Scientist: How does a binder grip a surface that mixes greasy side chains, acidic groups and exposed backbone? That is the problem at this site on a bacterial toxin.

The target: MRFNWNNEKNEKLKKTRGISFEDIVIAAENGNILDILENKSKEYKNQVILAVKFKNYIYAVPTVITENEFFLKTIFPSRKLTAKYLN

The starting minibinder: QEQEEEEDEGEEEAAEEDEEEMLEEMREVVREAVRNGSRSLREAQRRFTYIFLRFALRYLGNRRIRRRFRRLYLRGLRVLERRVRAAQRRRQ

Structure prediction before any mutation:
Amino acid sequence: MRFNWNNEKNEKLKKTRGISFEDIVIAAENGNILDILENKSKEYKNQVILAVKFKNYIYAVPTVITENEFFLKTIFPSRKLTAKYLN
Amino acid sequence: QEQEEEEDEGEEEAAEEDEEEMLEEMREVVREAVRNGSRSLREAQRRFTYIFLRFALRYLGNRRIRRRFRRLYLRGLRVLERRVRAAQRRRQ
């Protein structure tokens, strides 16, 4: 079991959002993956949302789960998750 | 209003069994990391996260149970760090 991702998406995230999938790995190493939640999208039943603490904010990380990996799709900040997990 | 004295086989019973399994998996990771020294600490920390997520997935509808798993995982991280660092000191 391991984290994986699309490298081109990762480079775009670094440039446009100042956060990367490597930051999610570091969060995992530091105990900052706070929860795992259902993805409400009906099209993607195998996807979950990782609630990840980074720089005092919570990011949502849509993730596809297979037998051997957590495939990280993207990273976006979440006001809703920040209110739920940091107050 | 007399109730049978039966073991409750609901979600709580399953969670207790899963907690024991989770602890055993984490103990095995600690044993391997102690044997392999400091180069393995970051890898062991990631493996703890994978263990936490795998058990938490079983309880997507129950945040209270996922919170219990997270507490075990965080305590385990502290134990892991202490054990690996103590083993490093004994080797020096």
């Amino acid at each position: 079991m391991r984290f994986n991702w699309n490298n081109e998406k990762n480079e775009k995230l670094k440039k446009t959002r100042g956060i990367s999938f490597e930051d999610i790995v570091i969060a995992a190493e530091n105990g900052n993956i706070l929860d795992i939640l259902e993805n409400k999208s009906k099209e993607y039943k195998n996807q979950v949302i990782l609630a990840v603490k980074f720089k005092n904010y919570i990011y949502a990380v849509p993730t596809v789960i297979t037998e051997n990996e957590f495939f990280l799709k993207t990273i976006f900040p979440s006001r809703k998750l920040t209110a739920k997990y940091l107050n | 209003q007399e109730q049978e004295e039966e073991e409750d086989e609901g979600e709580e019973e399953a969670a207790e069994e899963d907690e024991e399994e989770m602890l055993e998996e984490m103990r095995e990771v600690v044993r391997e990391a102690v044997r392999n020294g400091s180069r393995s600490l970051r890898e062991a920390q990631r493996r703890f996260t994978y263990i936490f997520l795998r058990f938490a997935l079983r309880y997507l509808g129950n945040r209270r149970i996922r919170r219990r798993f997270r507490r075990l995982y965080l305590r385990g991280l502290r134990v892991l760090e202490r054990r690996v660092r103590a083993a490093q000191r004994r080797r020096q």

Colleague: The structures are computed, and so is every change in binding we discuss; nothing here is measured.

Scientist: Take Tyr50Val, in the binder's second helix. The tyrosine lies against target Met1, Arg2 and Phe3, hydrogen-bonding to Phe3's backbone.

Colleague: Predicted affinity is essentially unchanged, so the start remains the working design. Valine keeps only the Met1 contact, suggesting that the ring and its hydrogen bond are dispensable here.

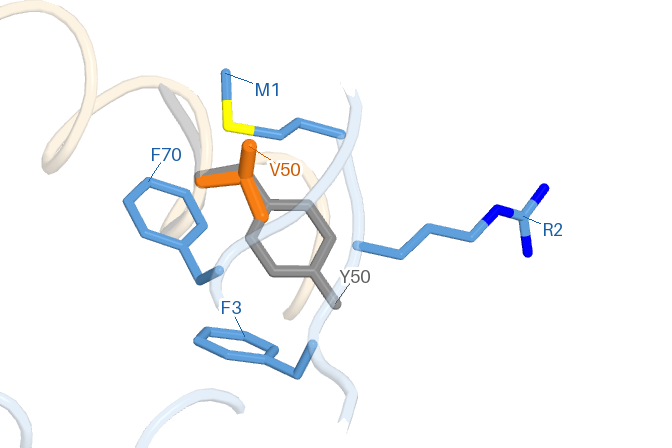
Tyr50Val, with the old side chain gray, the new one orange, and target Met1, Arg2, Phe3 and Phe70 blue. In every panel, a dashed line is a polar contact in that particular model; the description keeps to bonds found in a majority of the models.

Scientist: What about Gln45Glu with Arg46Phe, on that helix? Both original residues touch target Glu29, the arginine through a salt bridge.

Colleague: The pair is expected to reduce affinity sharply. Phe46 meets target Phe3, Ala28 and Glu29, but the bridge disappears and Glu45 puts acid against acid. Either change could be costly.

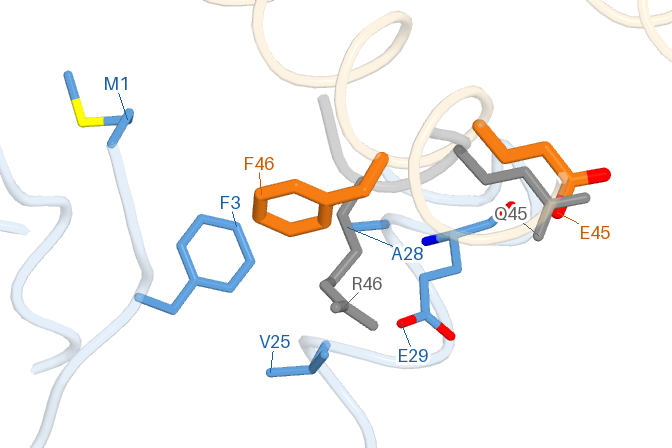
Gln45Glu and Arg46Phe with target Phe3, Ala28 and Glu29.

Scientist: And Leu57Phe with Leu74Ala? Second-helix Leu57 rests on target Ile36 and Ile65; third-helix Leu74 grazes target Gly31.

Colleague: The predicted effect is neutral. Phe57 adds target Lys45, Asn46 and Val48, while Ala74 has no lasting contact. Touching more residues apparently need not help.

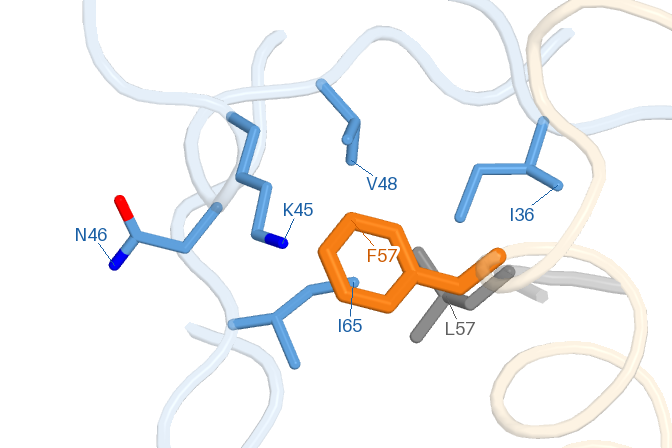
Leu57Phe with target Ile36, Lys45, Asn46, Val48 and Ile65.

Scientist: Suppose Tyr50Val comes with Arg70Val. That third-helix arginine touches target Leu34 and hydrogen-bonds to Gly31's backbone.

Colleague: The predicted effect is strongly negative, and no reliable binding arrangement emerges. Since Tyr50Val alone is tolerated, losing Arg70 probably matters, at least in this combination.

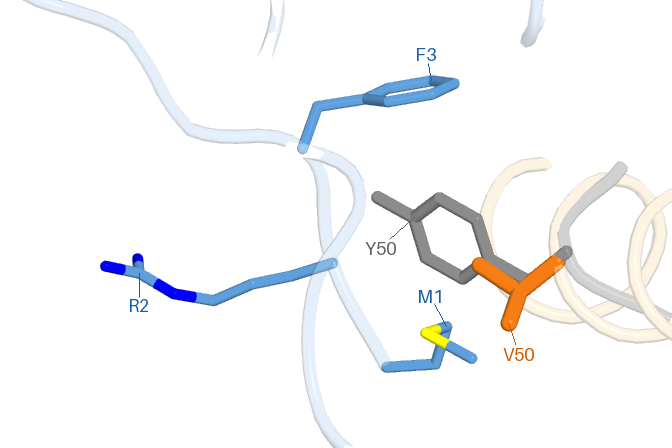
Tyr50Val overlaid on the working design's pose, with target Met1, Arg2 and Phe3.

Scientist: How about Gln45Arg with Phe52Arg, in the second helix? Gln45 contacts target Glu29, and Phe52 brushes target Ile33 and Leu34.

Colleague: This variant is expected to enhance affinity and becomes the working design. Arg45 lies against Glu29, and Arg52 hydrogen-bonds to the Ile33 and Leu34 backbone. Complementary charge and the new bonds may both contribute.

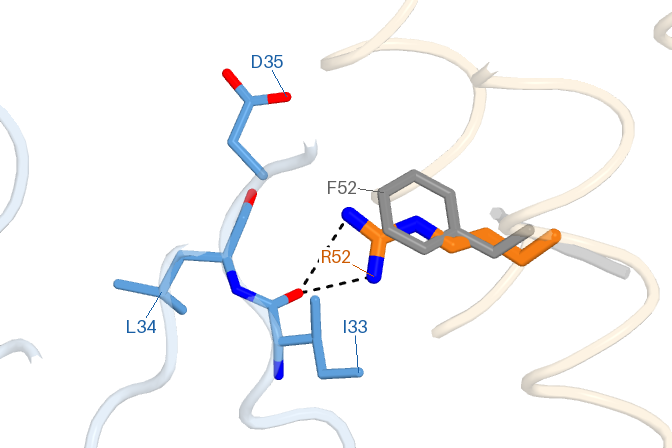
Phe52Arg with target Ile33, Leu34 and Asp35.

Scientist: Then Arg46Trp with Arg63Gly? Arg46 bridges to target Glu29; third-helix Arg63 touches target Tyr85 and the similarly charged Lys84.

Colleague: Together they are expected to reduce affinity. Trp46 meets target Phe3, and Gly63 has no stable contact. The lost bridge and packing may outweigh any relief from repulsion.

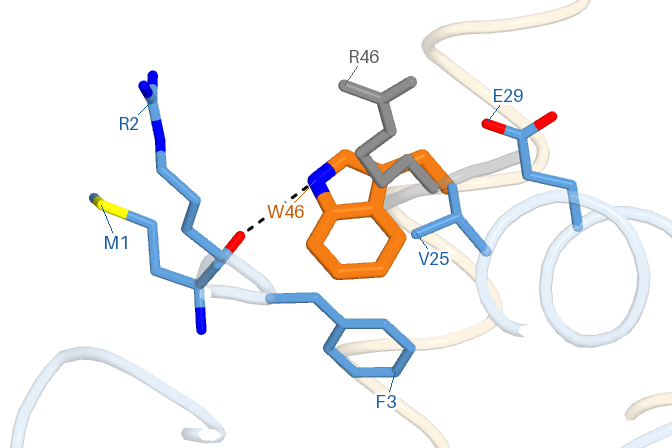
Arg46Trp with target Phe3 and Glu29.

Scientist: Consider Tyr50Ser with Arg66Val. Tyr50 covers the target's first residues and Phe70. Third-helix Arg66 bridges to target Asp35 and bonds to Ile36's backbone.

Colleague: A large negative effect is predicted. Ser50 only skims Met1 and Phe70, and Val66 hardly reaches Asp35. Valine's earlier tolerance at position 50 points toward the loss of Arg66, though serine may also hurt.

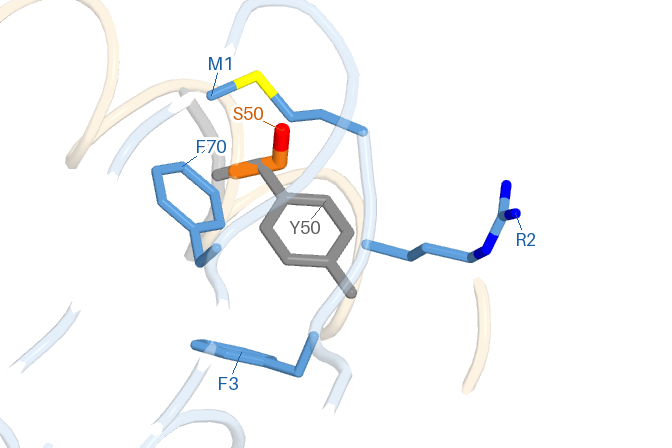
Tyr50Ser with target Met1, Arg2, Phe3 and Phe70.

Scientist: What of Leu53Lys with Leu77Asn? Second-helix Leu53 nestles against target Ile33 and Phe70; third-helix Leu77 grazes target Glu29 through Gly31.

Colleague: They are expected to reduce affinity greatly, and the binder cannot be placed with confidence. Burying lysine's charge among hydrophobic residues is a plausible cause, but this variant cannot separate the substitutions.

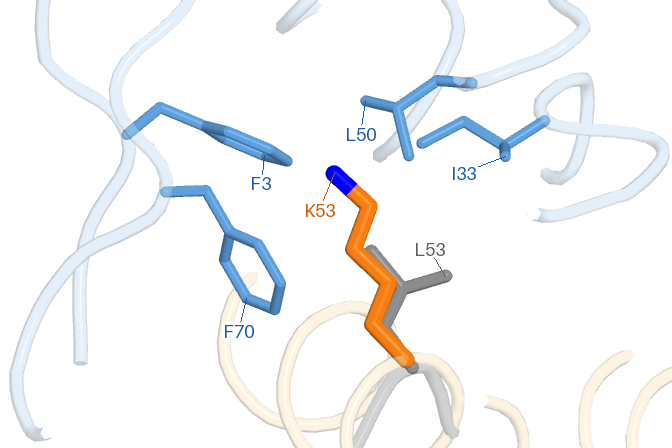
Leu53Lys overlaid on the working design's pose, with target Phe3, Ile33, Leu50 and Phe70.

Scientist: And Glu25Leu with Leu74Gln? First-helix Glu25 has no persistent target contact, and Leu74 just reaches target Gly31.

Colleague: The predicted effect is positive, so both join the working design. Neither new residue holds a steady contact. Elsewhere, binder Arg54 gains a bond to target Thr66's backbone, but the contacts offer no direct explanation.

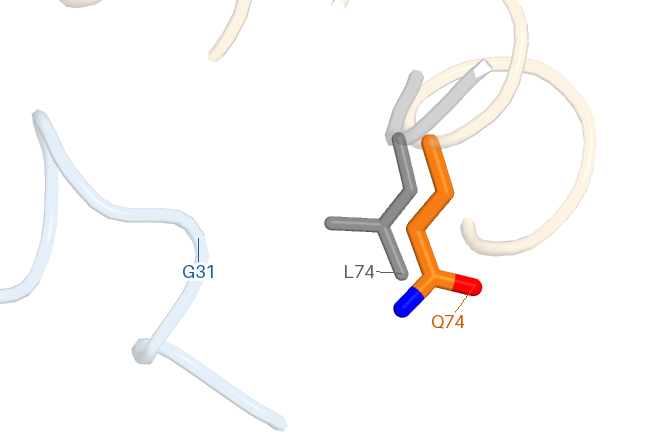
Leu74Gln with target Gly31.

Scientist: What does Arg52Tyr do alone? The arginine bonds to the backbone of target Ile33 and Leu34.

Colleague: It is expected to enhance affinity and is carried forward. Tyrosine gives up the Leu34 bond but keeps the Ile33 bond and also presses against that residue. Combining a hydrogen bond with hydrophobic packing probably suits this spot.

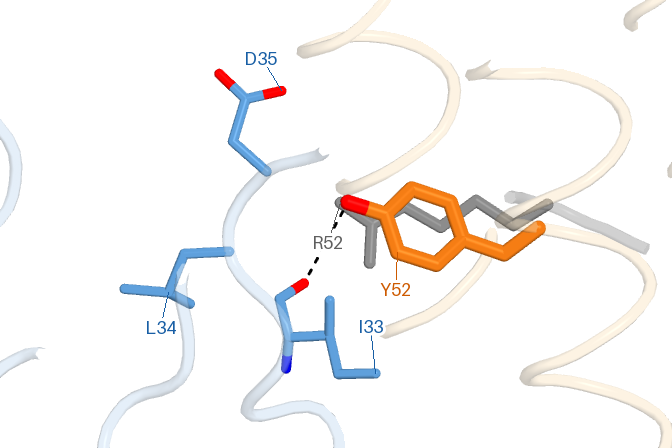
Arg52Tyr with target Ile33, Leu34 and Asp35.

Scientist: Take Glu7Val with Arg54Leu. First-helix Glu7 has no regular target partner; second-helix Arg54 touches target Met1 and bonds to the Thr66 and Glu67 backbone.

Colleague: Little change in affinity is expected, so neither is kept. Leu54 contacts target Met1 and Phe70, perhaps offsetting the lost bonds with packing. Val7 stays off the interface.

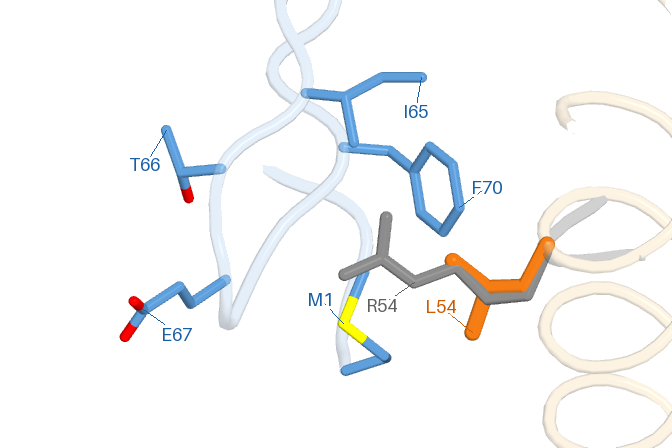
Arg54Leu with target Met1, Thr66, Glu67 and Phe70.

Scientist: How about Glu20Ala with Tyr73Trp? First-helix Glu20 lacks steady target contact. Third-helix Tyr73 touches target Gly31 and Ile33 and bonds to the Ala28, Asn32 and Ile33 backbone.

Colleague: The predicted effect is negligible, and the working design stands. Ala20 gains no partner, while Trp73 keeps the packing without the bonds, so an aromatic ring may suffice.

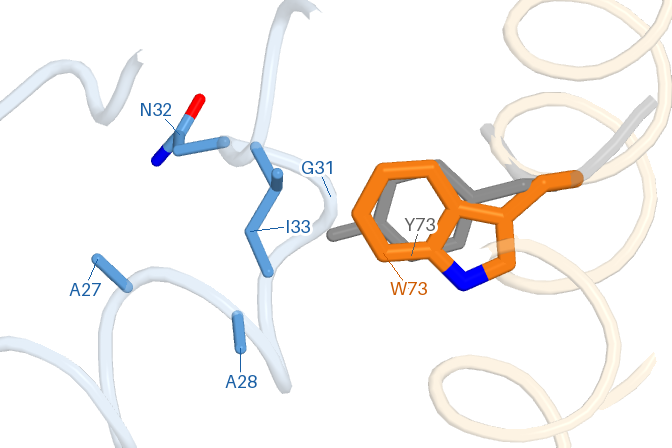
Tyr73Trp with target Ala28, Gly31, Asn32 and Ile33.

Scientist: And Leu53Lys by itself? The leucine now sits among target Phe3, Ile33, Ile36, Leu50 and Phe70.

Colleague: That is expected to reduce affinity drastically. The binder adopts a different pose, with Lys53 against target Tyr44. The hydrophobic patch probably cannot accommodate a buried charge.

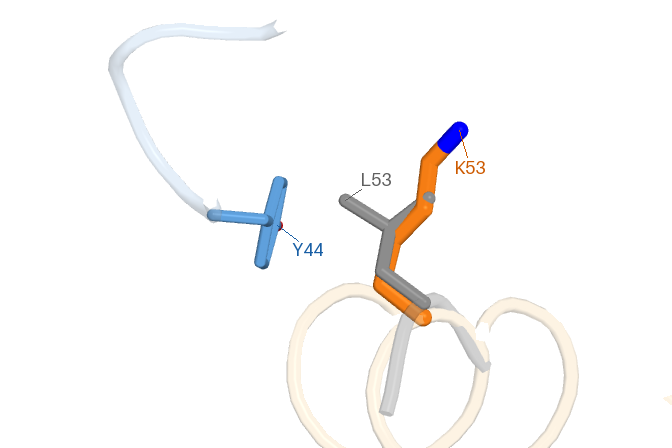
Leu53Lys with target Tyr44, the earlier binder overlaid on the variant's pose.

Scientist: What about Leu57Glu with Leu77Phe? Leu57 contacts target Ile36 and Ile65, while Leu77 skims target Ala28 through Gly31.

Colleague: A negative effect is predicted. Phe77 settles against target Glu29 through Gly31, but Glu57 loses Ile36. A carboxylate likely suits those isoleucines poorly, although Phe77 may share responsibility.

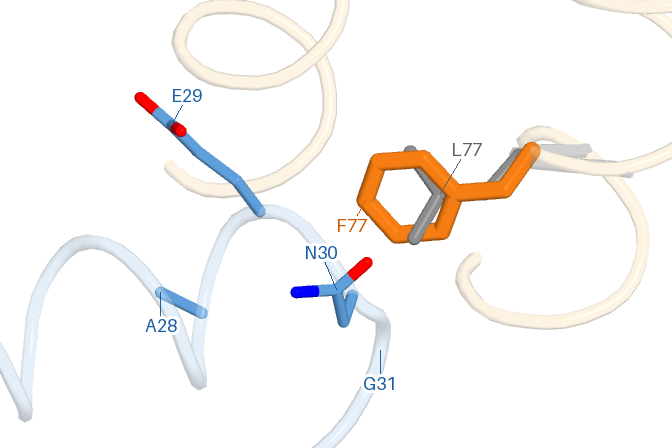
Leu77Phe with target Ala28, Glu29, Asn30 and Gly31.

Scientist: Suppose Arg63Asn comes with Leu77Tyr. Arg63 leans on target Lys84 and Tyr85, and Leu77 has those same light contacts.

Colleague: The predicted effect is strongly negative. Tyr77 bonds to target Ala28's backbone and touches Glu29 and Gly31, but Asn63 only brushes target Asp35 and Tyr85. Lost packing at 63 or extra bulk at 77 could explain it.

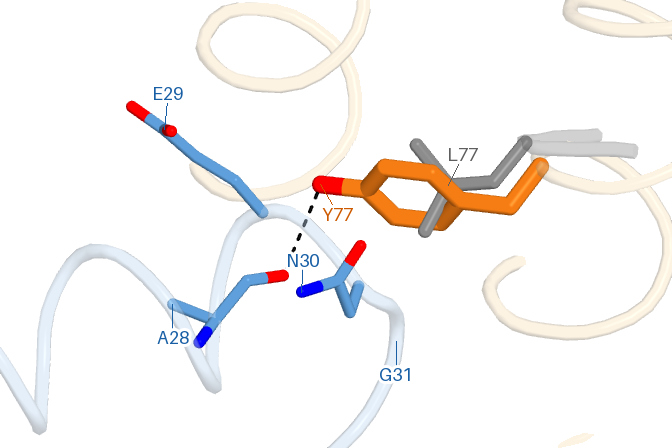
Leu77Tyr with target Ala28, Glu29, Asn30 and Gly31.

Scientist: And Arg46Gln with Leu53Tyr? Arg46 pairs with target Glu29, and Leu53 occupies the hydrophobic patch.

Colleague: This variant is expected to reduce affinity steeply. Gln46 touches target Phe3 and replaces the salt bridge with a hydrogen bond. Tyr53 gains target Ile65 but loses Phe3, Ile33 and Leu50, and binder Thr49 loses its bond to target Ala28. Lost charge pairing and an oversized ring are both plausible causes.

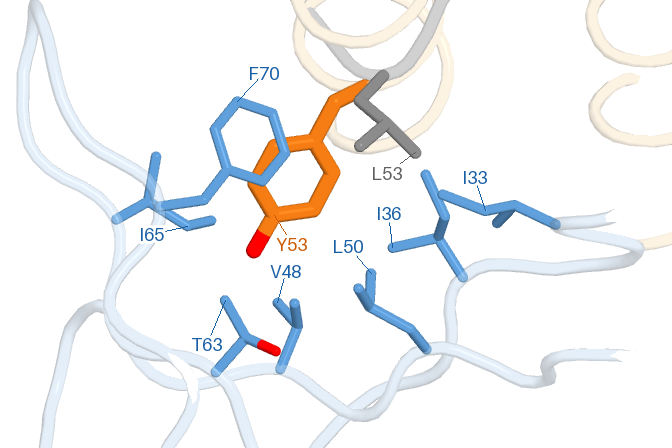
Leu53Tyr with target Ile33, Ile36, Leu50, Ile65 and Phe70.

Scientist: Which design comes out best overall?

Colleague: The one carrying Glu25Leu, Gln45Arg, Phe52Tyr and Leu74Gln. Its predicted binding is far better than the start's, and its interface is confidently modelled, with Gln74 now bonding to target Gly31's backbone.

Its sequence: QEQEEEEDEGEEEAAEEDEEEMLELMREVVREAVRNGSRSLREARRRFTYIYLRFALRYLGNRRIRRRFRRLYQRGLRVLERRVRAAQRRRQ

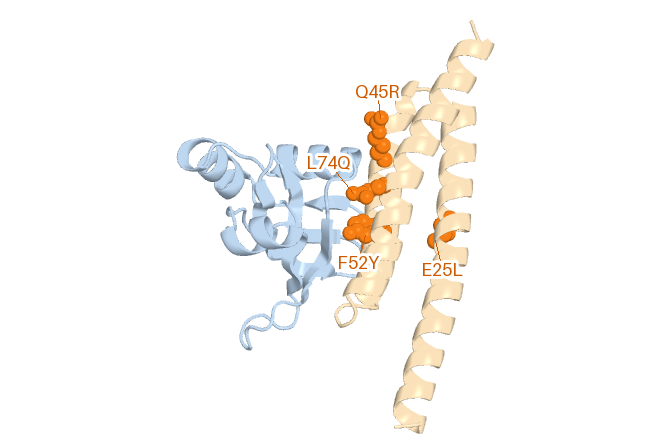
The final complex, with the target pale blue, the binder pale orange, and side chains differing from the start as orange spheres.

Scientist: So what does this target want from a binder?

Colleague: The predictions favor a hydrophobic center: leucine at binder position 53 against the target's patch around Phe3 and Phe70, and a nonpolar residue at 57. They favor arginines facing the target's acids, at 42, 45 and 46 for Glu29 and at 66 for Asp35. Binder Thr49, Tyr52 and Arg70 combine packing with bonds to exposed backbone, and tyrosine is preferred to arginine at 52. Positions 50, 54 and 73 tolerate some change.

Avoid burying charge at 53. Paired substitutions also argue, less directly, against an acid at 45 or 57, aromatic rings at 53 or 77, and removing the arginines at 46, 63, 66 or 70.